Student: A phenylalanine sits almost at the very beginning of this target, a BrnT family toxin from Acetobacteraceae. What surrounds it?

Tutor: It lies in a strand, between a methionine and an aspartate. The site also includes a helix bearing an arginine and a leucine, and further strands with polar side chains.

Student: The target sequence is MFDWDDAKSDRCFAERGFDFAYAARLFLGDVLERVDDRHDYGETRIQAAGQIDGRPFMVVYTQRDDVTWIISARFMHQKEWNRWQE

The starting binder, a nanobody, is QVQLVESGGGSVQAGGSLRLSCAASGSGFSILISGWYRQAPGKQRELVAAITSTGGTSYADFVKGRFTISRDNAKNTVYLQMNSLKPEDTAVYYCKAVVRFRSNPLERYDYWGQGTQVTVSS

Backbone model:
């Protein structure tokens, strides 16, 4: 199941124009995934890259049992998206 | 392992309503996210609405408040209530589900239904 912090989702909507329910649509399509090892988060975080309505998005999540916990979501720049597909 | 069956399509006059159902059958799975898509002749399949396992919903811009996606987890069924139908809504409607199996909980699997025709006459 998906879940997230409602306050973070609301902030994403206010700042970026979409909420996490919209961003979850990423997982309806093809997704490229990498472990996010930029920091020691105390849990495994996954970067998921894909498209929603033809626009590239990045969703960071952590998996705990059967819950996919969405941590953050943003648009990807085209050059970044191109590098993920190399 | 999982089969999706759409129902509820048919013909209706403009301004009318239809309710589509997508029943998922199989064992040992849970649905992460479902979506309704549509495809008109000569056009690409496009997302209409999506719903997550926890009830988060999202709609394509062309829906403009006319359609509502919902789910019944006990029946593994997703619904699309379509109101104020227009001739341009004429299409085959497909449901999609992204699932996980208990036997392989780290993987996601996609399933599509066979589609149900919706025809809206002016």
């Amino acid at each position: 199941m998906f879940d997230w912090d409602d306050a973070k989702s609301d902030r994403c909507f206010a700042e970026r124009g979409f909420d996490f329910a919209y961003a979850a649509r990423l997982f309806l399509g093809d997704v490229l995934e990498r472990v996010d090892d930029r920091h020691d988060y105390g849990e495994t975080r996954i970067q998921a890259a894909g498209q929603i309505d033809g626009r590239p998005f990045m969703v960071v999540y952590t998996q705990r049992d059967d819950v996919t916990w969405i941590i953050s979501a943003r648009f990807m720049h085209q050059k970044e998206w191109n590098r993920w597909q190399e | 392992q999982v089969q999706l069956v759409e129902s509820g399509g048919g013909s209706v006059q403009a301004g009318g309503s239809l309710r589509l159902s997508c029943a998922a059958s199989g064992s040992g799975f849970s649905i992460l996210i479902s979506g309704w898509y549509r495809q008109a002749p000569g056009k690409q399949r496009e997302l209409v609405a999506a719903i997550t396992s926890t009830g988060g919903t999202s709609y394509a811009d062309f829906v403009k408040g006319r359609f509502t996606i919902s789910r019944d987890n006990a029946k593994n069924t997703v619904y699309l209530q379509m109101n104020s139908l227009k001739p341009e809504d004429t299409a085959v409607y497909y449901c999609k589900a992204v699932v996980r199996f208990r036997s392989n909980p780290l993987e996601r699997y996609d399933y599509w239904g066979q589609g149900t025709q919706v025809t809206v006459s002016s």

Tutor: Numbering runs sequentially along each chain, with no antibody scheme. Every structure and binding change here comes from computational prediction, not from the lab. Each step alters the nanobody and is compared with the reference, the best design so far.

Student: How does the starting design sit?

Tutor: In CDR1, L32 lies against the target's M1 and F2, and I33 against its F2, A24 and L28. CDR2 hydrogen-bonds to the target's F2 backbone and R25 side chain, while framework L47 rests on that R25 and L28. CDR3 meets the target's L28 through K96 and V98, and reaches its polar strands through R100 and R108.

Student: Should S53I with G56A be considered a gain-of-binding variant?

Tutor: No, it is predicted to lose a great deal of binding. In CDR2, S53 touches the target's M1 and hydrogen-bonds to its F2 backbone, while G56 grazes its A21. The variant has no reliable placement. Isoleucine lacks serine's hydroxyl and alanine adds bulk, so either could be responsible.

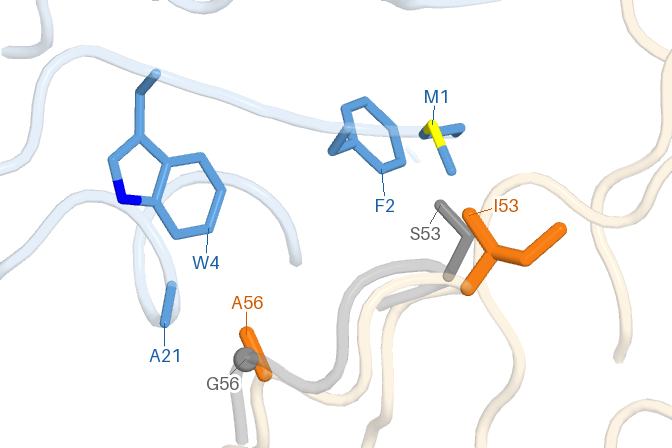
S53I and G56A near target M1, F2, W4 and A21, with old side chains gray, new ones orange and target residues blue. Dashes in these pictures mark polar contacts in a single prediction; only those that persist from model to model count as bonds in the text.

Student: Which way does I33V shift affinity?

Tutor: Downward; predicted affinity drops steeply. I33 bridges the target's strand and helix through F2, A24 and L28, and with valine no convincing complex forms. Valine is just one carbon smaller, which suggests this hydrophobic patch needs isoleucine's full reach.

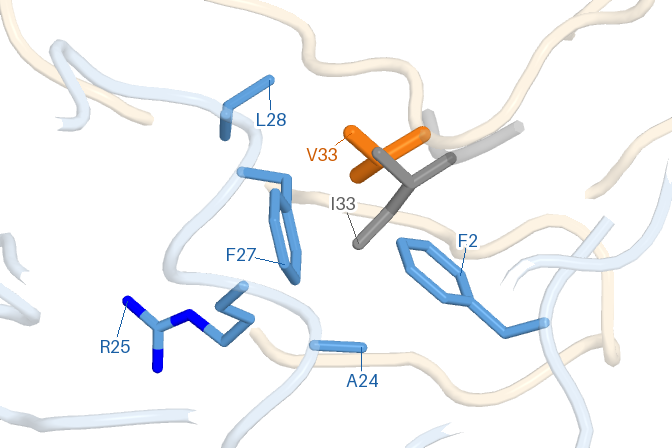
I33V beside target F2, A24, R25, F27 and L28.

Student: Is S34R better, worse or a tie?

Tutor: Far worse, by prediction. S34, in CDR1, only brushes the target's L28, and arginine leaves the binding pose uncertain. A long, charged side chain probably fits poorly so near that leucine.

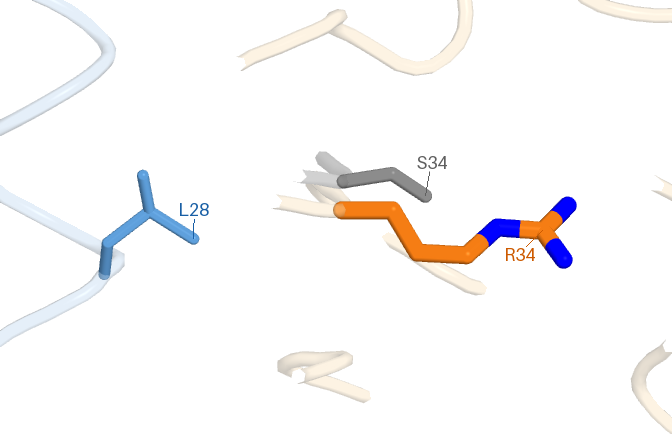
S34R beside target L28.

Student: Does S53L with R100F bind less well than the reference?

Tutor: Yes, much less well in the model, with no dependable pose. R100, in CDR3, hydrogen-bonds to the target's Q63 and T68, which a phenylalanine ring cannot do. Leucine also replaces the serine that bonds to the target's F2 backbone, so the blame can't be divided.

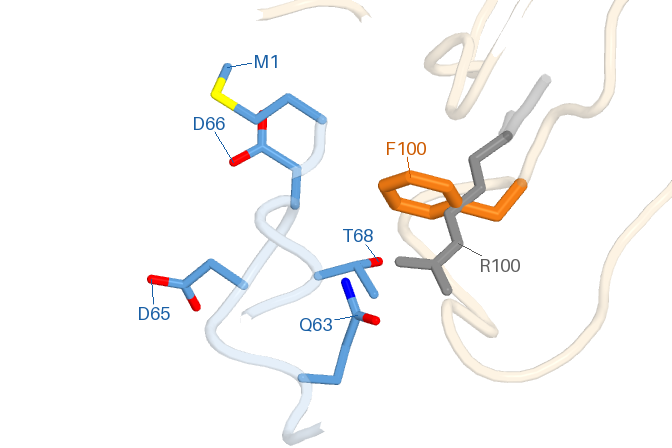
R100F among target M1, Q63, D65, D66 and T68.

Student: Is I33E with S34I an upgrade?

Tutor: No, it's a predicted downgrade, and its placement is uncertain. Glutamate brings a charge where I33 meets the target's nonpolar F2, A24 and L28, which is plausibly costly. The bulkier isoleucine at 34, near the same leucine, may contribute too.

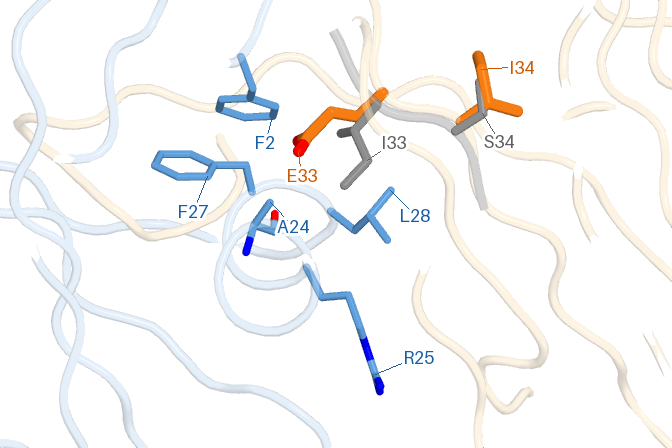
I33E and S34I, laid onto the earlier design's pose, near target F2, A24, R25, F27 and L28.

Student: Is S34T with T52V likely to strengthen binding?

Tutor: Yes, the prediction is stronger, and this becomes the reference. In CDR2, T52 rests on the target's F2; valine keeps that contact and adds its W4. Trading a hydroxyl for a methyl should suit those aromatic rings. T34 has no steady target contact, so valine is the likelier contributor, though neither change is tested alone.

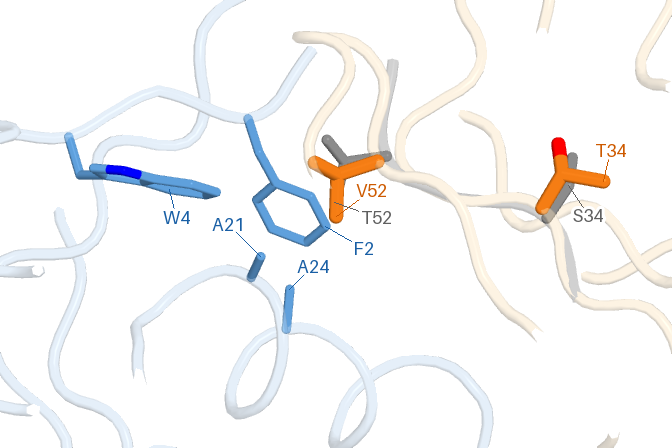
T52V and S34T with target F2, W4, A21 and A24.

Student: Does G56V count as a gain of binding?

Tutor: No, the computed loss is large. Valine presses on the target's A21, which glycine hardly reaches, and the binder's V52 and T54 pick up target A24 and W4. But I33 loses the target's F2 and A24, and L47 loses its R25. The added bulk seems to shift the nanobody away from more valuable contacts.

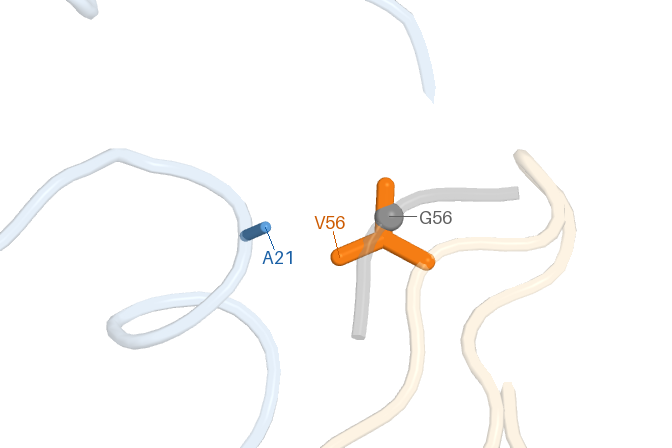
G56V beside target A21.

Student: In which direction does G35Y move affinity?

Tutor: Sharply downward, the prediction says. G35, in CDR1, makes only glancing contact with the target's L28, and tyrosine yields no credible pose. There is probably no room for a ring there.

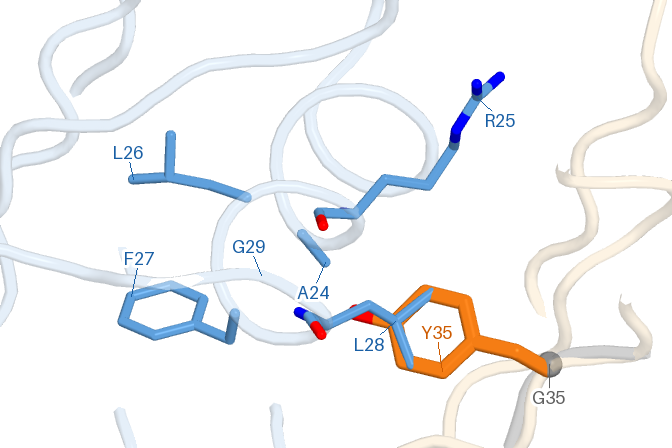
G35Y, laid onto the earlier design's pose, beside the target stretch from A24 to G29.

Student: How would you tag T54S: better, worse or tie?

Tutor: Better, as modelled, so it is carried forward. In the current reference, T54 of CDR2 leans on the target's D3. Serine instead hydrogen-bonds to the target's F2 backbone, as threonine does in the starting design. Shedding the methyl may let it settle more easily against the strand.

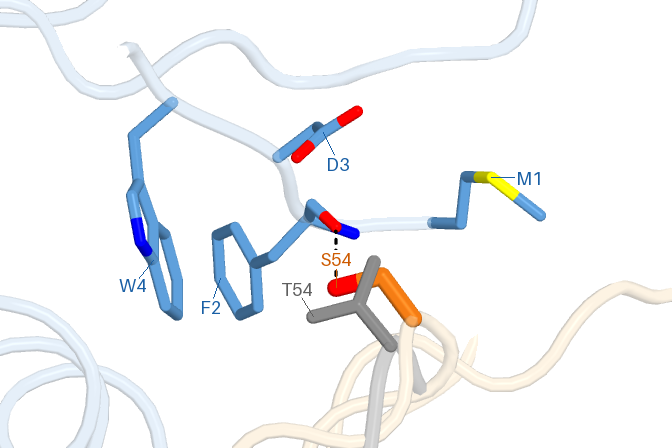
T54S beside target M1, F2, D3 and W4.

Student: Does N104Q with P105N bind less well than that reference?

Tutor: No, it is predicted to bind better, and becomes the new reference. Neither CDR3 position touches the target steadily, before or after, but nearby L106 now rests on the target's Q63. Removing proline's backbone constraint may let the loop adjust, although the changes aren't separated.

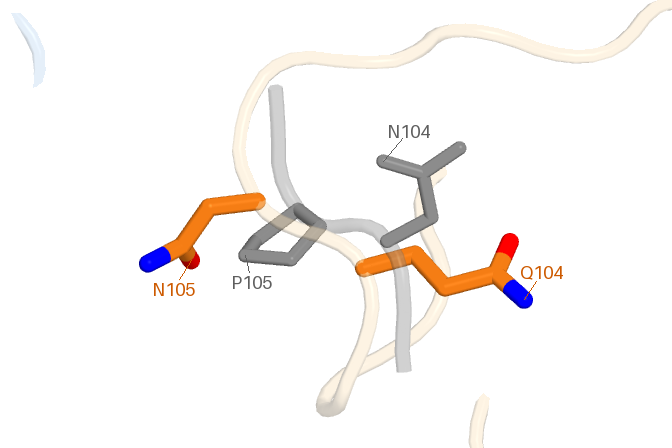
N104Q and P105N, with no target residue close enough to be drawn.

Student: Would L32F with I33V be an upgrade?

Tutor: No, it's a large predicted downgrade. F32 keeps the target's F2 but trades its M1 for F27 and T68. V33 keeps the target's L28 and gains F27, but loses F2 and A24. The binder's R100 also loses its bond to target T68. I33V already fares badly alone, so this says little about phenylalanine except that it offers no rescue.

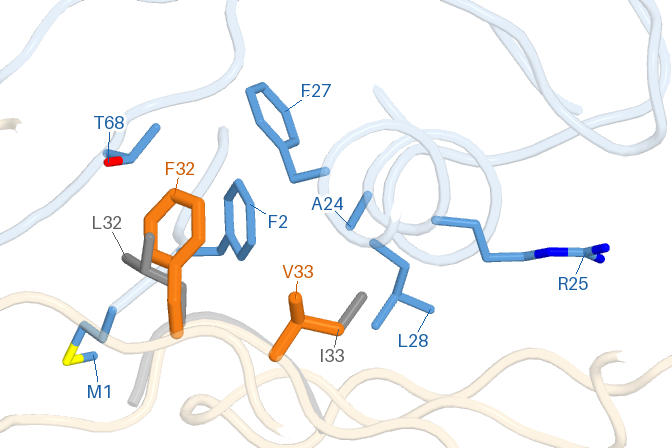
L32F and I33V among target M1, F2, A24, R25, F27, L28 and T68.

Student: Is G35R likely to make binding stronger?

Tutor: No, it probably weakens it greatly, as the model finds no trustworthy pose. Glycine's faint contact with the target's L28 says little, but arginine and tyrosine differ in chemistry and fare alike, which points to crowding.

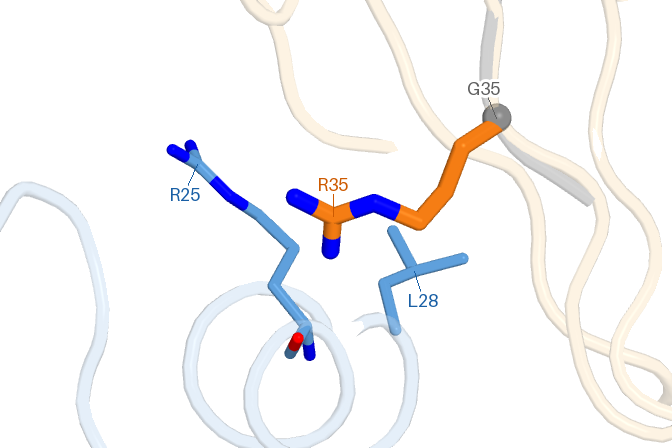
G35R, laid onto the earlier design's pose, near target R25 and L28.

Student: Should G35E with A50P be considered a gain?

Tutor: No, it loses heavily in the prediction, and its position on the target is unresolved. A50, in CDR2, lies against the target's R25, and proline could distort the backbone there. Glutamate again fills the space glycine leaves near the target's L28. Either might be enough.

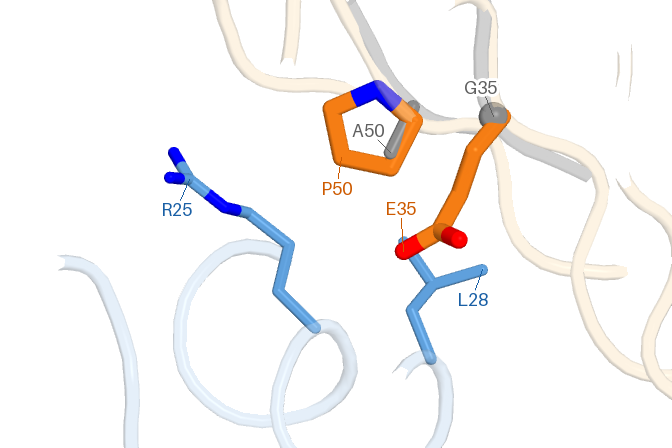
G35E and A50P, laid onto the earlier design's pose, near target R25 and L28.

Student: Which way does I31V send affinity?

Tutor: Neither way; predicted affinity is about unchanged, and the reference stays. Both residues at this CDR1 position merely skim the target's M1. The same trimming that is costly at 33 seems harmless where little packing depends on it.

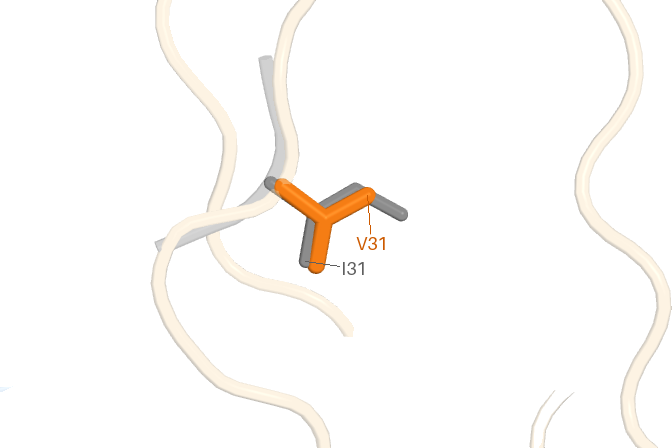
I31V, with no target residue close enough to be drawn.

Student: Better, worse or tie for S30R with G35N?

Tutor: Much worse in the model, with no settled pose. In CDR1, S30 scarcely reaches the target's M1, and G35 scarcely reaches its L28, so lost contacts don't explain it. The result fits the other replacements of G35, but arginine's part is unknown.

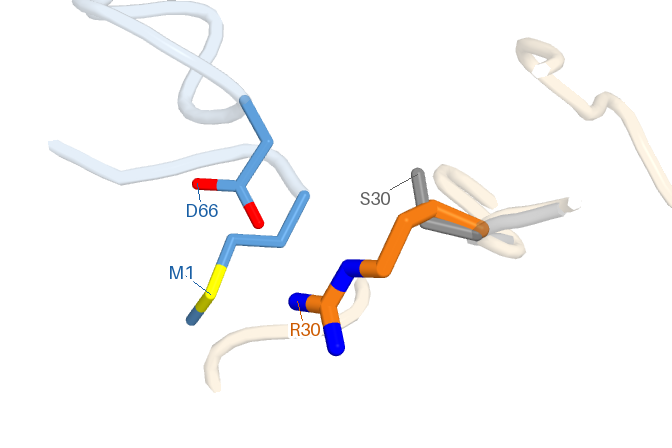
S30R, laid onto the earlier design's pose, near target M1 and D66.

Student: Does S54K bind less well than the reference?

Tutor: No, about as well by prediction, so serine stays. Lysine gives up the bond to the target's F2 backbone, but lies along its D3 and W4 and forms salt bridges with its D3 and D6. The binder's I33, L47 and V52 gain contacts too, while S58 loses its hydrogen bond and packing with target R25. The gains and losses appear to cancel.

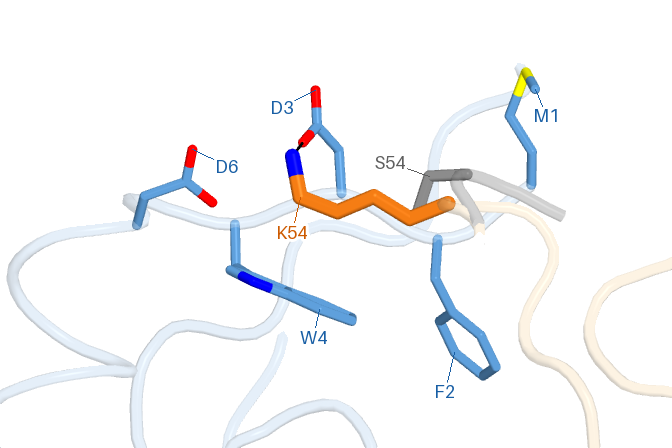
S54K beside target M1, F2, D3, W4 and D6.

Student: Is L32V an upgrade on the reference?

Tutor: No, a computed downgrade. Leucine spans the target's M1 and F2, while valine reaches only F2. The binder's L47 gains target L28, but that apparently doesn't make up for the shorter side chain.

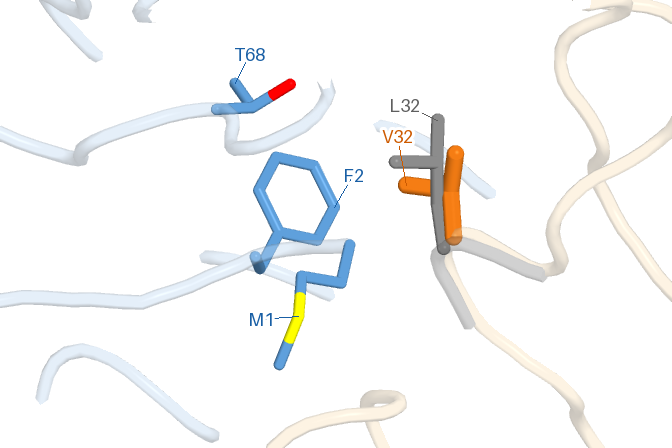
L32V near target M1, F2 and T68.

Student: Is S58T with R108S likely to strengthen binding?

Tutor: No, it is expected to weaken it greatly. R108, in CDR3, lies on the target's F27, forms a salt bridge with its E33 and hydrogen-bonds to its Y61; serine keeps none of this. In CDR2, T58 still touches the target's R25 but loses serine's hydrogen bond, while L47 gains target L28. Losing arginine looks the larger cost, though that is an inference.

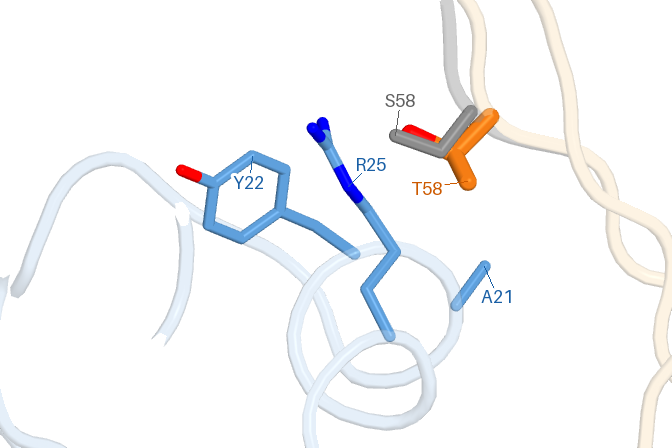
S58T beside target A21, Y22 and R25.

Student: Is S53K with T57V a gain-of-binding variant?

Tutor: No, it is predicted to lose binding. Lysine still touches the target's M1 but lacks serine's bond to its F2 backbone. Position 57 in CDR2 only grazes the target's A21 with either residue, and L47 again gains target L28. The missing hydrogen bond is the likelier cause, though it isn't isolated.

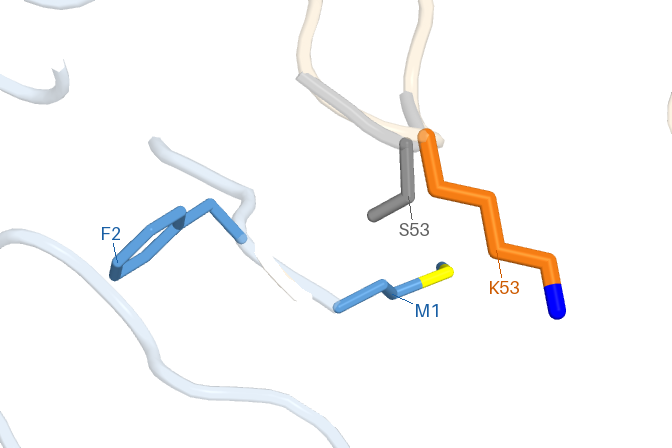
S53K beside target M1 and F2.

Student: Which design comes out best overall?

Tutor: The one carrying S34T, T52V, T54S, N104Q and P105N. It is predicted to bind far better than the start, with a confidently modelled interface.

Its sequence is QVQLVESGGGSVQAGGSLRLSCAASGSGFSILITGWYRQAPGKQRELVAAIVSSGGTSYADFVKGRFTISRDNAKNTVYLQMNSLKPEDTAVYYCKAVVRFRSQNLERYDYWGQGTQVTVSS

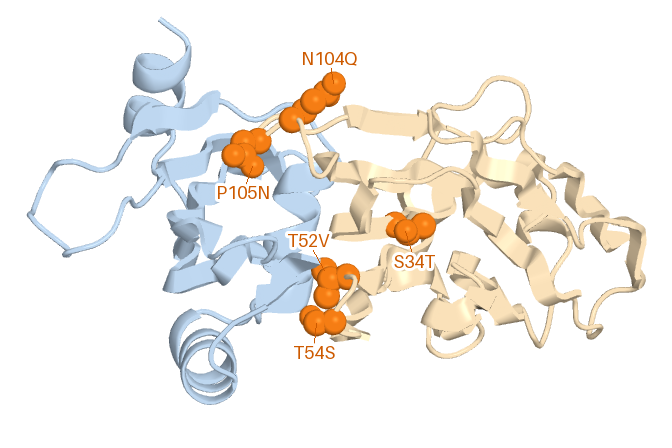
The final complex, with the target pale blue, the binder pale orange and side chains that differ from the start as orange spheres.

Student: So what does this target want from a binder?

Tutor: The predictions favor close nonpolar packing around its F2: leucine at binder position 32, isoleucine at 33 to reach the target's A24 and L28 as well, and valine at 52 to include its W4. They favor serines at 53 and 54 bonding to the F2 backbone, although lysine at 54 does about as well.

The best model also holds the target's R25 with L47, A50 and S58, and its L28 with K96 and V98. R100 and L106 meet the target's Q63, with R100 also bonding to T68, and R108 engages its F27, E33 and Y61. Both arginines look worth keeping, though each is replaced only alongside another change.

The predictions argue against shortening 32 or 33, putting a large residue at 34, or replacing the glycines at 35 and 56, where the binder seems to need empty space or backbone freedom more than another contact.